The target is the integron-associated effector binding protein domain-containing protein from Bacilli.

Target sequence: MELTIIEKIRTNNFTEALVAEKIMTLWQTALNKLSEKPEVIYALYDNYQSDYRGDYDLSIAWSGNQAKGTKEINPNKNYREFLVDPELEQGVFVKWQEIWALEEAGLLVRAYGTDYEIYDNQGNISIFIEIK

Starting binder sequence: QDSENVREFRLRYVDEDGEPQVARFRVTRDGRKLTFEQLDDVPLPRNAPILGAFMPSVFYAFRRPQ

Predicted structure:
């Protein structure tokens, strides 16, 4: 599946002084480029320097307009799906905490290739973590 | 002013110390463009997943009729 990247940043959750502002600006800019609401919006995490504590790229993308696309999700990679409860106010954050806890416990062996969040137009949210 | 094109949204999260936080935003729609203005000085979370859940939910909320 090919995705069109709308906007991309490189950042670090622990060392970037204005990380929240960068991420907010990323989303605002990306969403404002959409002329119509897509059926699905993707957040892509890749180019990890190391593990979740290191630098990474974050891109906002969609499967629109038949462009040749700037990111391809590799169907030969293995993913573990985590469903997010859309009624839980902090559901995405809670799910990431669960993912990190599983990783720290050795119960989830992450590949640190490409991870993504999927937001559909019905409010459903899922997280796909690339695994070894 | 609260209208079809100007609405207040609240970003709620629990910070690293376990304290609940609420950041207030005025979101203005001008055609297809949304502008987010934070109305307070509450620190934003240093975590992409919380912001990722908030931003598209606001975007889709302006899709629904009043």
């Amino acid at each position: 599946m090919e995705l069109t990247i709308i906007e991309k940043i490189r950042t670090n959750n622990f060392t970037e002084a204005l990380v929240a502002e960068k991420i907010m600006t990323l989303w605002q800019t990306a969403l404002n480029k959409l002329s119509e609401k897509p059926e699905v919006i993707y957040a892509l995490y890749d180019n990890y320097q190391s593990d979740y504590r290191g630098d990474y790229d974050l891109s906002i993308a969609w499967s629109g307009n038949q462009a040749k696309g700037t990111k391809e999700i590799n169907p030969n990679k293995n993913y573990r799906e985590f469903l997010v409860d859309p009624e839980l106010e902090q559901g995405v954050f809670v799910k990431w905490q669960e993912i990190w806890a599983l990783e720290e416990a050795g119960l989830l062996v992450r590949a640190y290739g490409t991870d993504y969040e999927i937001y559909d137009n019905q409010g459903n949210i899922s997280i796909f973590i690339e695994i070894k | 002013q609260d209208s079809e094109n100007v609405r207040e949204f609240r970003l709620r999260y629990v910070d690293e110390d376990g304290e609940p936080q609420v950041a207030r935003f005025r979101v203005t729609r001008d055609g297809r463009k949304l502008t987010f203005e934070q109305l307070d000085d509450v620190p934003l979370p240093r975590n992409a997943p919380i912001l990722g859940a908030f931003m598209p939910s606001v975007f889709y909320a302006f899709r629904r009729p009043q």

All structures and outcomes here come from modelling and comparing complexes, not from measurement.

The first variant combined Arg32→Lys in a binder loop with Tyr60→Lys and Arg63→Glu in the binder's helix, and predicted affinity decreased. Arg32 had hydrogen-bonded to the backbone of target Ser35, Tyr60 had bonded to that of target Pro38, and both Tyr60 and Arg63 had rested against target Lys37. The variant could not be placed reliably on the target, so its new contacts were unknown. The starting design remained the best design so far.

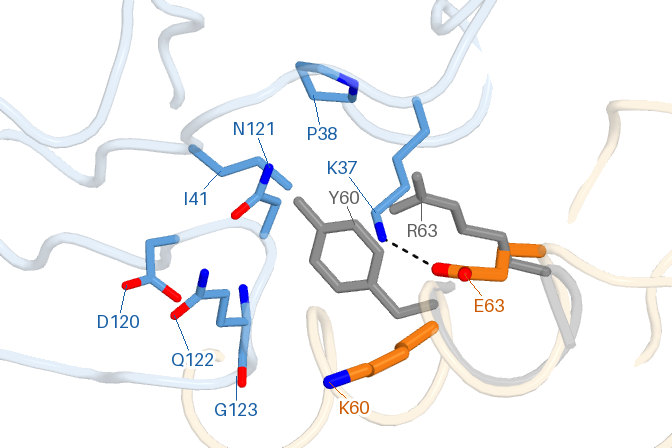
Tyr60→Lys and Arg63→Glu near target Lys37, Pro38 and Ile41, with old side chains gray, new ones orange and target residues blue. These views use one predicted model apiece and draw its polar contacts as dashes; the text goes by what most predictions agree on, which may be fewer bonds.

With Arg32→Leu in the loop and Gly52→Ser in the helix, predicted affinity increased, and both substitutions were kept. Leucine gave up the hydrogen bond to target Ser35 but lay along Ser35, Glu36 and Lys37. Ser52 preserved the backbone hydrogen bond to target Tyr119, and its side chain touched and hydrogen-bonded to target Trp27. Binder Arg46 also gained a bond to the backbone of target Phe14. Either substitution could have supplied the gain.

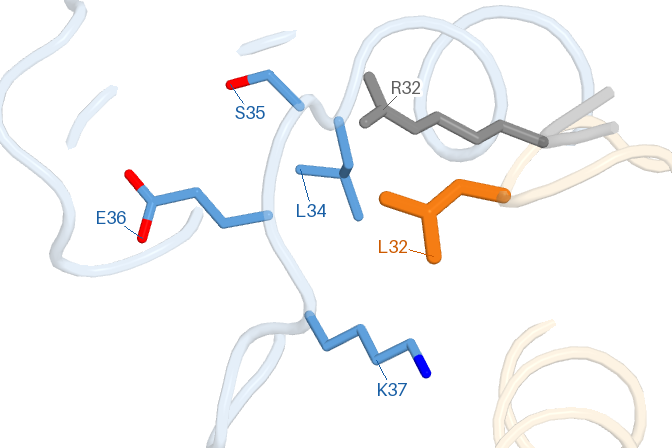
Arg32→Leu beside target Leu34, Ser35, Glu36 and Lys37.

Pairing Leu32→Val with Leu34→Val, in the binder's third strand, decreased predicted affinity. Binder Leu32 had covered the target loop from Ser35 to Lys37, and binder Leu34 had made a backbone hydrogen bond to target Asn32. No dependable binding geometry emerged. Shorter, β-branched side chains may have fitted this edge less well, and both leucines stayed.

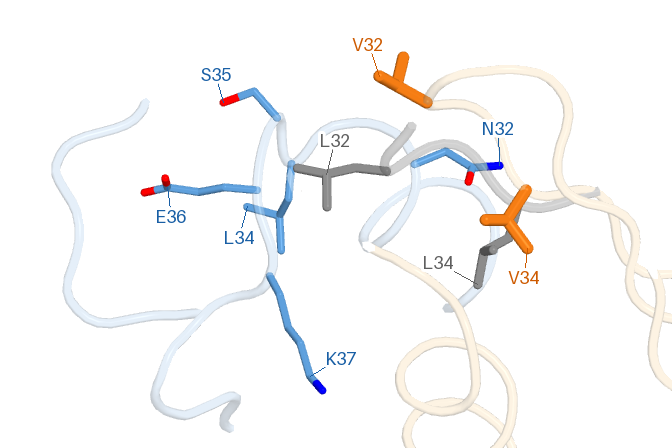
Binder Leu32→Val and Leu34→Val near target Asn32 and the loop from Leu34 to Lys37.

The helix substitutions Ala48→Arg, Pro56→Met and Tyr60→Glu decreased predicted affinity sharply and were dropped. Ala48 had fitted against target Ile23 and Tyr45, Pro56 against target Trp27 and Tyr119, and Tyr60 against target Ile41, Asp120 and Asn121. A long, charged arginine plausibly did not suit alanine's largely nonpolar site, but the modelled complex was too uncertain to show this.

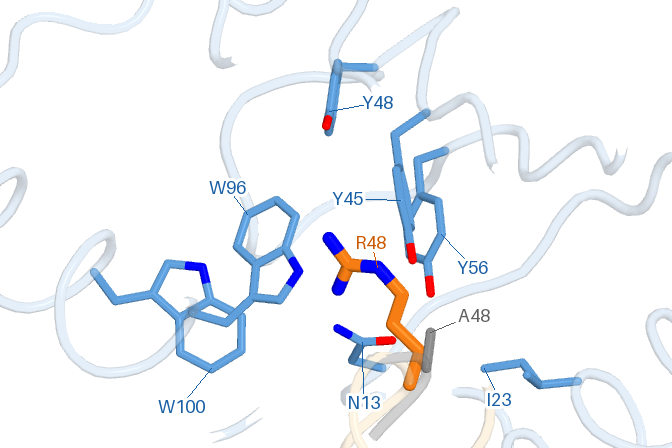
Ala48→Arg among target Ile23, Tyr45, Trp96 and Trp100.

Arg12→Asn in the first strand, Leu44→Tyr in a loop and Phe59→Leu in the helix together produced a large decrease in predicted affinity. Arg12 had leaned on target Glu89, and Leu44 had only grazed target Ala20 and Met24. Phe59 had occupied a hydrophobic patch formed by target Leu31, Leu34, Pro38 and Ile41. Losing that ring was a reasonable suspect, though the variant had no reliable placement. None of the three was kept.

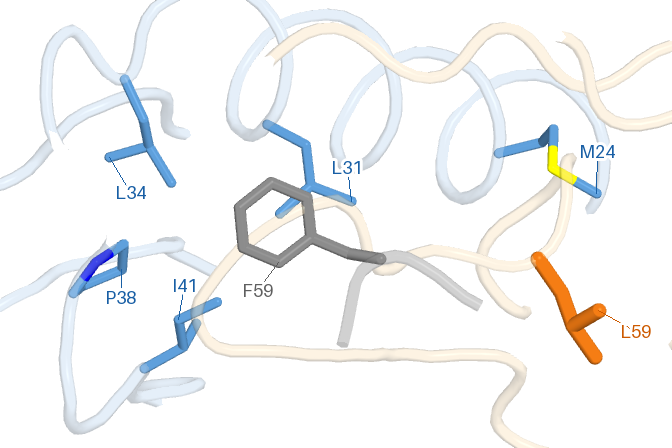
Phe59→Leu near target Leu31, Leu34, Pro38 and Ile41, with the variant overlaid on the earlier design's pose.

Ser52→Ala alone decreased predicted affinity greatly, so serine stayed. The substitution removed the hydroxyl that had hydrogen-bonded to target Trp27, and the binder no longer took up a well-defined position. This suggested that a side chain at this site needed a polar interaction to justify the room it occupied.

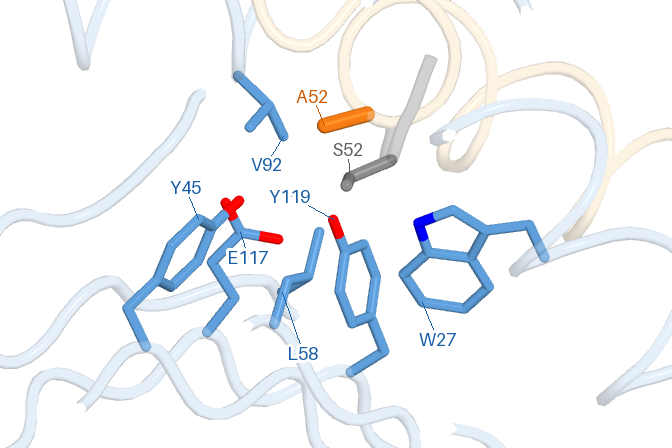
Ser52→Ala near target Trp27, Tyr45, Glu117 and Tyr119.

When Pro56→His, Phe59→Trp and Arg63→Phe were made along the helix, predicted affinity increased, giving a new best design so far. His56 retained proline's contacts with target Trp27 and Tyr119 and also reached Ile41. Trp59 covered the same hydrophobic patch with a larger ring system, and Phe63 stayed against target Lys37. Binder Arg12 and Tyr60 gained hydrogen bonds to target Gln90 and Gly123, respectively. Fuller packing and the removal of a proline from within a helix may both have helped.

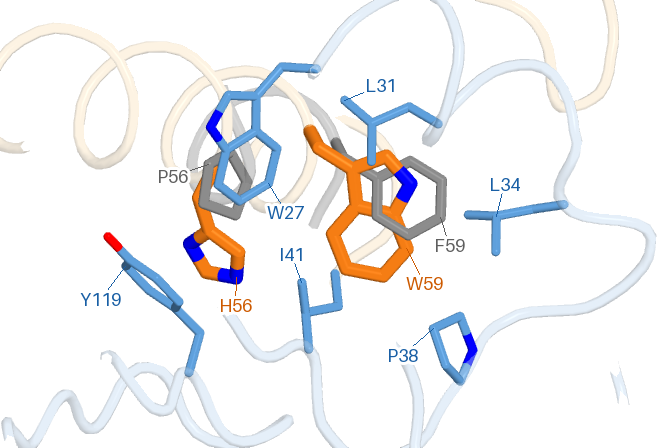
Phe59→Trp and Pro56→His with target Trp27, Leu31, Ile41 and Tyr119.

Arg12→Asp left predicted affinity essentially unchanged and was not adopted. A salt bridge with target Glu89 gave way to neighbouring negative charges, while the backbone hydrogen bond to target Gln90 persisted. Tolerance of a full charge reversal implied that the salt bridge contributed little.

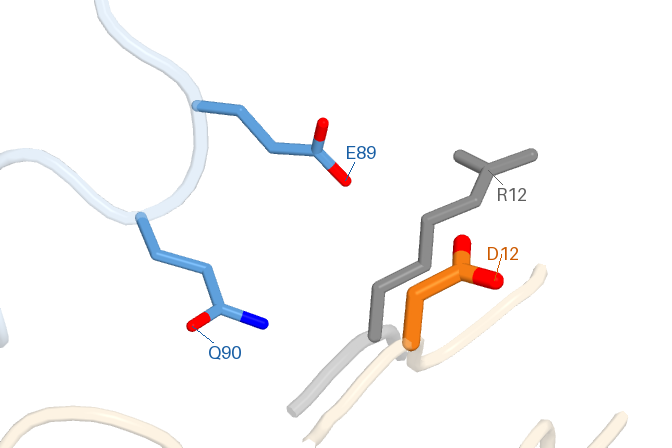
Arg12→Asp beside target Glu89 and Gln90.

The loop substitutions Leu44→Ala and Asn47→Arg, together with Ser52→Val, decreased predicted affinity steeply and were discarded. The original residues had touched target Ala20, Phe93 and Trp27, respectively, and the new complex could not be modelled with confidence. Valine is bulkier than serine and cannot replace its hydroxyl, which fitted the result with alanine, although the loop substitutions may have contributed.

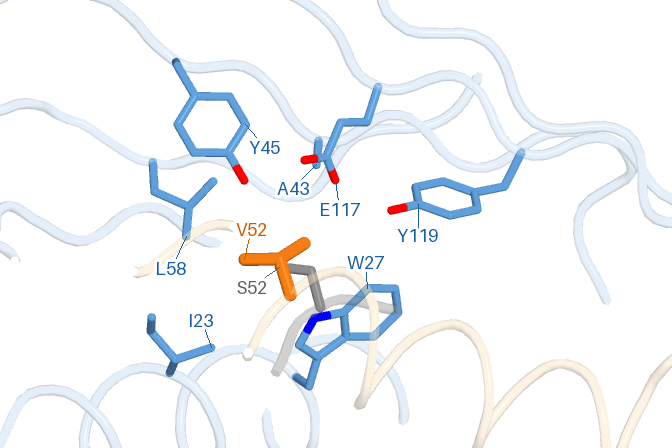
Ser52→Val among target Ile23, Trp27, Tyr45 and Tyr119.

Pro49→Gln, near the start of the helix, increased predicted affinity and was carried forward. Proline had rested against target Trp96. Glutamine kept that contact, extended to target Tyr45 and Trp100, and hydrogen-bonded to target Asn13. Its length and amide tip apparently suited an aromatic pocket with a polar partner at hand. Elsewhere, binder Phe36 gained contact with target Met24 as binder Leu51 lost it.

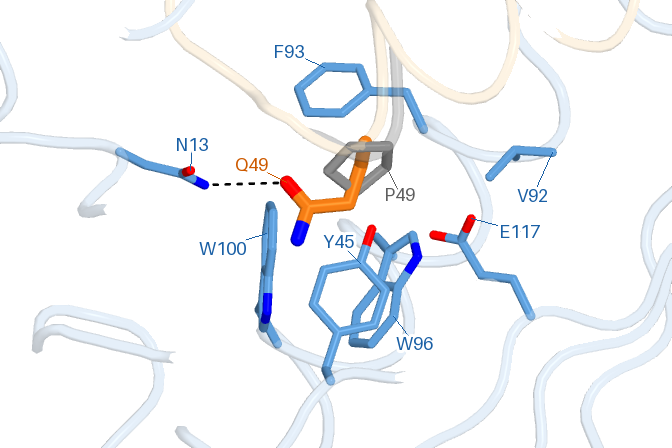
Pro49→Gln with target Asn13, Tyr45, Trp96 and Trp100.

A variant carrying Arg12→Asp, Gln21→Arg and Asn47→Phe showed increased predicted affinity and became the best design so far. Where Asn47 had met only target Phe93, phenylalanine lay against target Asn13, Phe14, Phe93 and Trp100. Asp12 again lost the salt bridge to target Glu89, and position 21, in the second strand, had no lasting target contact before or after. The aromatic packing was the most visible explanation, but it was not tested separately.

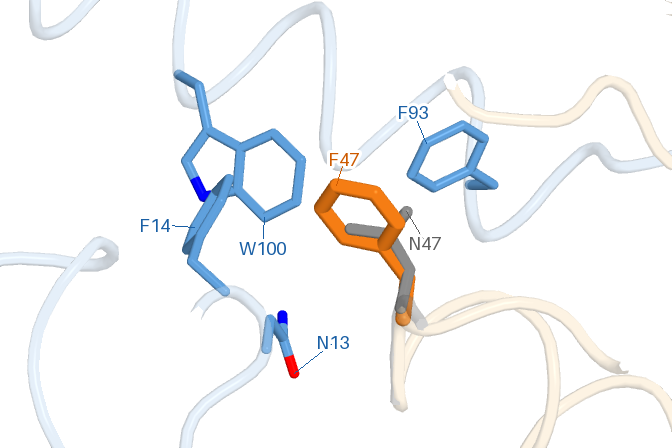
Asn47→Phe with target Asn13, Phe14, Phe93 and Trp100.

Lys33→Asn in the third strand, combined with Gln49→Phe, brought a large decrease in predicted affinity, and neither was kept. Position 33 touched target Asn32 in both forms. Phe49 sat against target Phe93, Trp96 and Trp100 but lost glutamine's hydrogen bond to Asn13 and its contact with Tyr45. This hinted that the pocket, despite its aromatic lining, preferred a slender polar side chain to another ring.

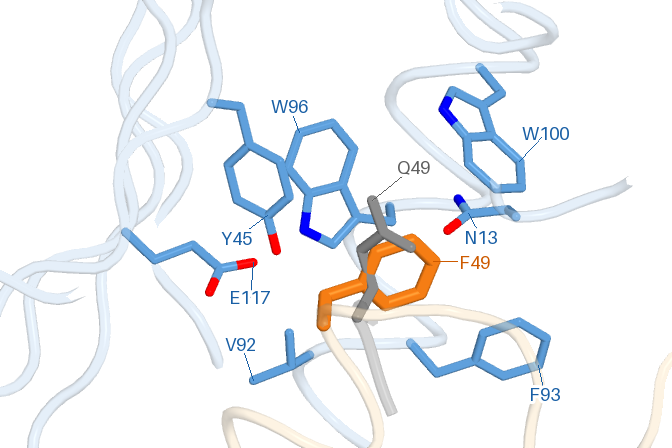
Gln49→Phe among target Asn13, Tyr45, Phe93, Trp96 and Trp100.

With Leu11→Val and Phe25→Trp in the first two strands and Phe63→Met in the helix, predicted affinity decreased. Position 11 still brushed target Gln90, position 25 still met target Met24, and position 63 kept its packing and backbone hydrogen bond with target Lys37. The contacts did not explain the decrease, and the variant was set aside.

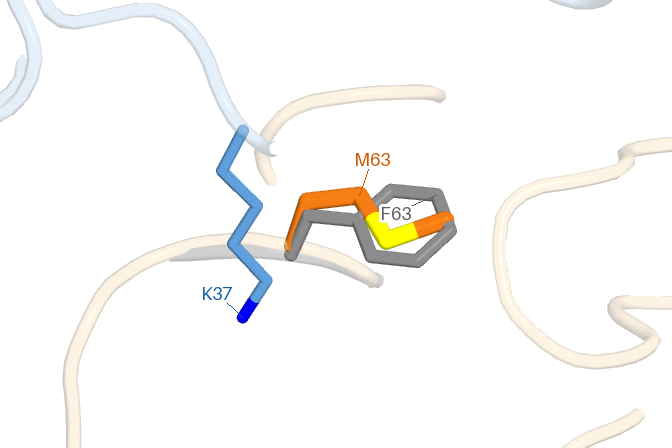
Phe63→Met beside target Lys37.

Leu32→Phe in the loop, with Leu51→Val and Ala53→Val in the helix, decreased predicted affinity and was not retained. Phe32 stayed on target Ser35 and Glu36, Val53 stayed on target Val92, and Val51 added target Met24 to Ala20 and Ile23. The losses lay elsewhere: binder His56 left target Ile41, and binder Pro65 left target Asn121. Valine is less favorable in helices than leucine or alanine, so the helix may have shifted.

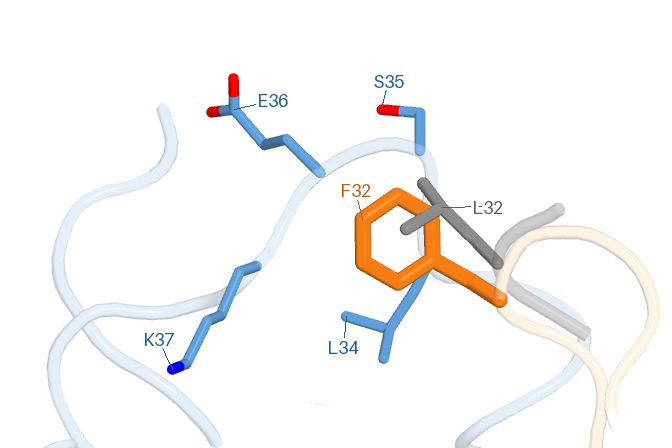
Leu32→Phe along the target loop from Leu34 to Lys37.

The single substitution Trp59→Leu decreased predicted affinity sharply, and tryptophan stayed. Leucine still reached target Leu31 and Ile41 but no longer Pro38. Binder Leu32 gained contact with target Leu34, while the backbone hydrogen bond from binder Leu34 to target Asn32 disappeared. Since this patch had accommodated both phenylalanine and tryptophan, it seemed to need a broad aromatic surface as well as hydrophobicity.

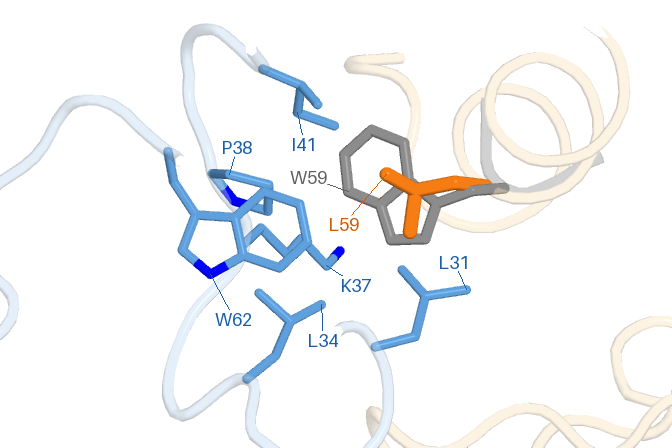
Trp59→Leu with target Leu31, Leu34, Pro38 and Ile41.

After Phe36→Met in the third strand, Arg46→Tyr in the loop before the helix and Ile50→Arg within it, predicted affinity decreased greatly. Tyr46 still touched target Val19 but lacked arginine's hydrogen bonds to the backbone of target Asn13, Phe14 and Glu16. Met36 kept target Met24 and lost Gln28. Arg50 reached target Gln90 as well as Phe93, while binder Asp12 lost its backbone bond to Gln90. Arginine can bridge several backbone carbonyls, making its loss at position 46 a plausible cause, though not an isolated one. All three were dropped.

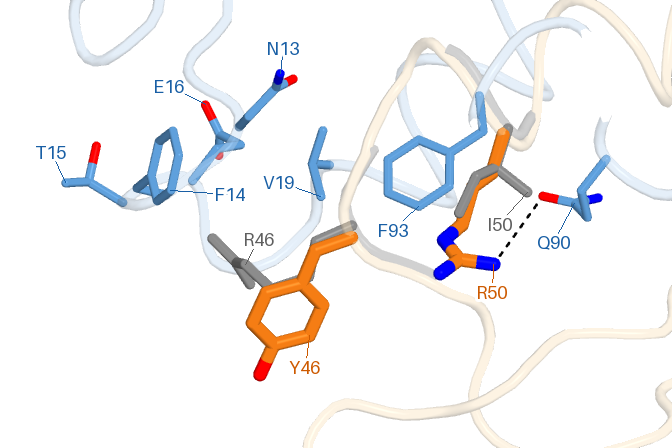
Arg46→Tyr and Ile50→Arg near target Asn13, Phe14, Glu16, Val19, Gln90 and Phe93.

Together, Asp12→Glu, Ser52→Gly and Phe63→Val increased predicted affinity and were adopted. Glu12 kept the backbone bond to target Gln90 and remained near the like-charged Glu89. Gly52 lost the hydrogen bond to target Trp27, only skimming that residue and Ile23. Val63 made little contact with target Lys37, but binder Arg64 now bonded to that lysine through its backbone, and binder Leu32 packed against it. Binder Gln49 also reached target Phe93. Smaller side chains may have let the helix settle, and serine's hydroxyl was evidently dispensable here when the whole side chain went with it.

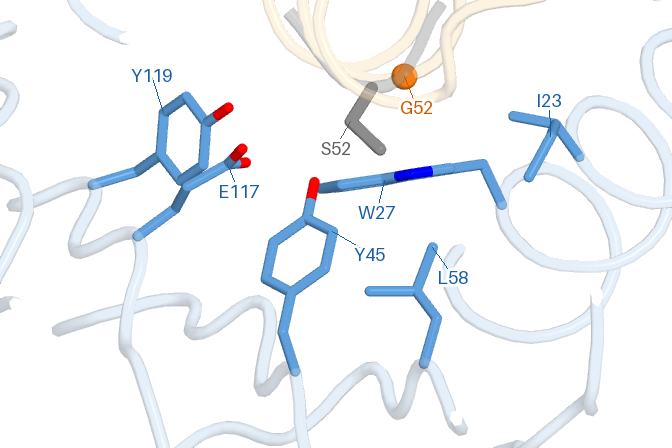
Ser52→Gly near target Ile23, Trp27, Tyr45 and Tyr119.

Glu12→Lys with Tyr60→Asn decreased predicted affinity, leaving the best design so far unchanged. Lys12 removed the like-charge pairing and lay against target Glu89. Asn60, however, held no consistent contact, whereas tyrosine had touched target Gly123 and hydrogen-bonded to its backbone. Binder Gln66 also lost its bond to target Lys37, although binder Arg64 gained packing there. Because charge at position 12 had mattered little earlier, the lost tyrosine seemed the likelier cause.

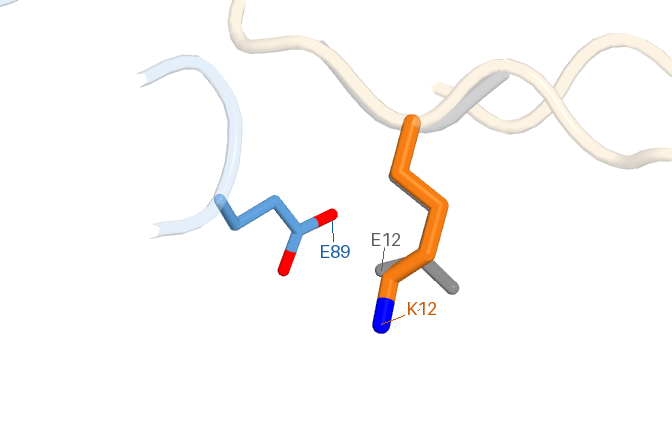
Glu12→Lys beside target Glu89.

Pro45→Asp, in the loop leading into the helix, caused a large decrease in predicted affinity and was rejected. Proline had made only glancing contact with target Ala20, too little to explain the result, and the variant had no trustworthy placement. Proline's rigidity may have positioned binder Arg46 and Phe47, or the new negative charge may have been poorly tolerated.

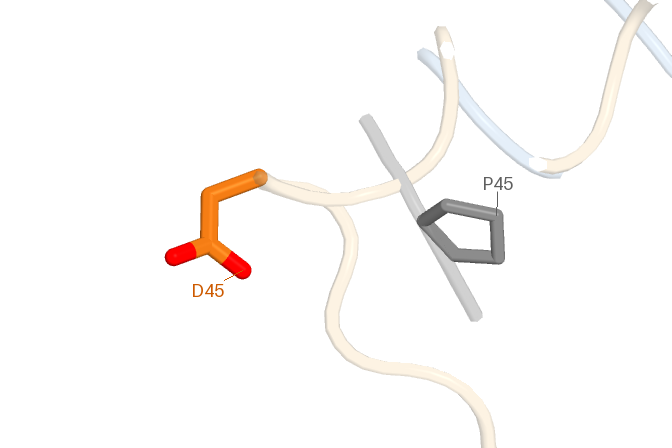
Pro45→Asp with the variant overlaid on the earlier design's pose and no target residue near enough to draw.

The best design overall was the variant that introduced Asp12→Glu, Ser52→Gly and Phe63→Val. Its modelled interface was confident, and its predicted affinity was far above that of the starting design. It differed from the start by Arg12→Glu, Gln21→Arg, Arg32→Leu, Asn47→Phe, Pro49→Gln, Pro56→His, Phe59→Trp and Arg63→Val, with position 52 back at glycine.

Final binder sequence: QDSENVREFRLEYVDEDGEPRVARFRVTRDGLKLTFEQLDDVPLPRFAQILGAFMHSVWYAFVRPQ

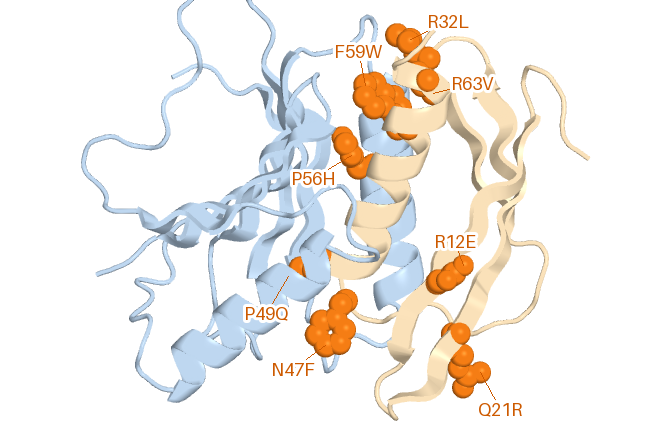
The final complex, with the target pale blue, the binder pale orange and side chains that differ from the start as orange spheres.

The predictions favored an interface carried by the binder's helix and the loop before it. Single substitutions gave the clearest support for proline at 45, glutamine at 49 to reach target Asn13 among aromatic residues, and a large aromatic at 59 over target Leu31, Pro38 and Ile41. Combined substitutions pointed less firmly to arginine at 46 for the target backbone around Phe14, phenylalanine at 47 against target Phe93 and Trp100, a small residue at 48, histidine at 56 beside target Trp27, and tyrosine at 60. Binder Leu32, Leu34 and Phe36 supported the flank. Position 52 accepted glycine or serine, while charge at 12 appeared to matter little.

The predictions argued against alanine at 52, leucine at 59 and aspartate at 45. With less certainty, they also disfavored valine at 52, arginine at 48, phenylalanine at 49, and giving up the hydrogen bonds that binder Arg46 and Tyr60 made to the target's backbone.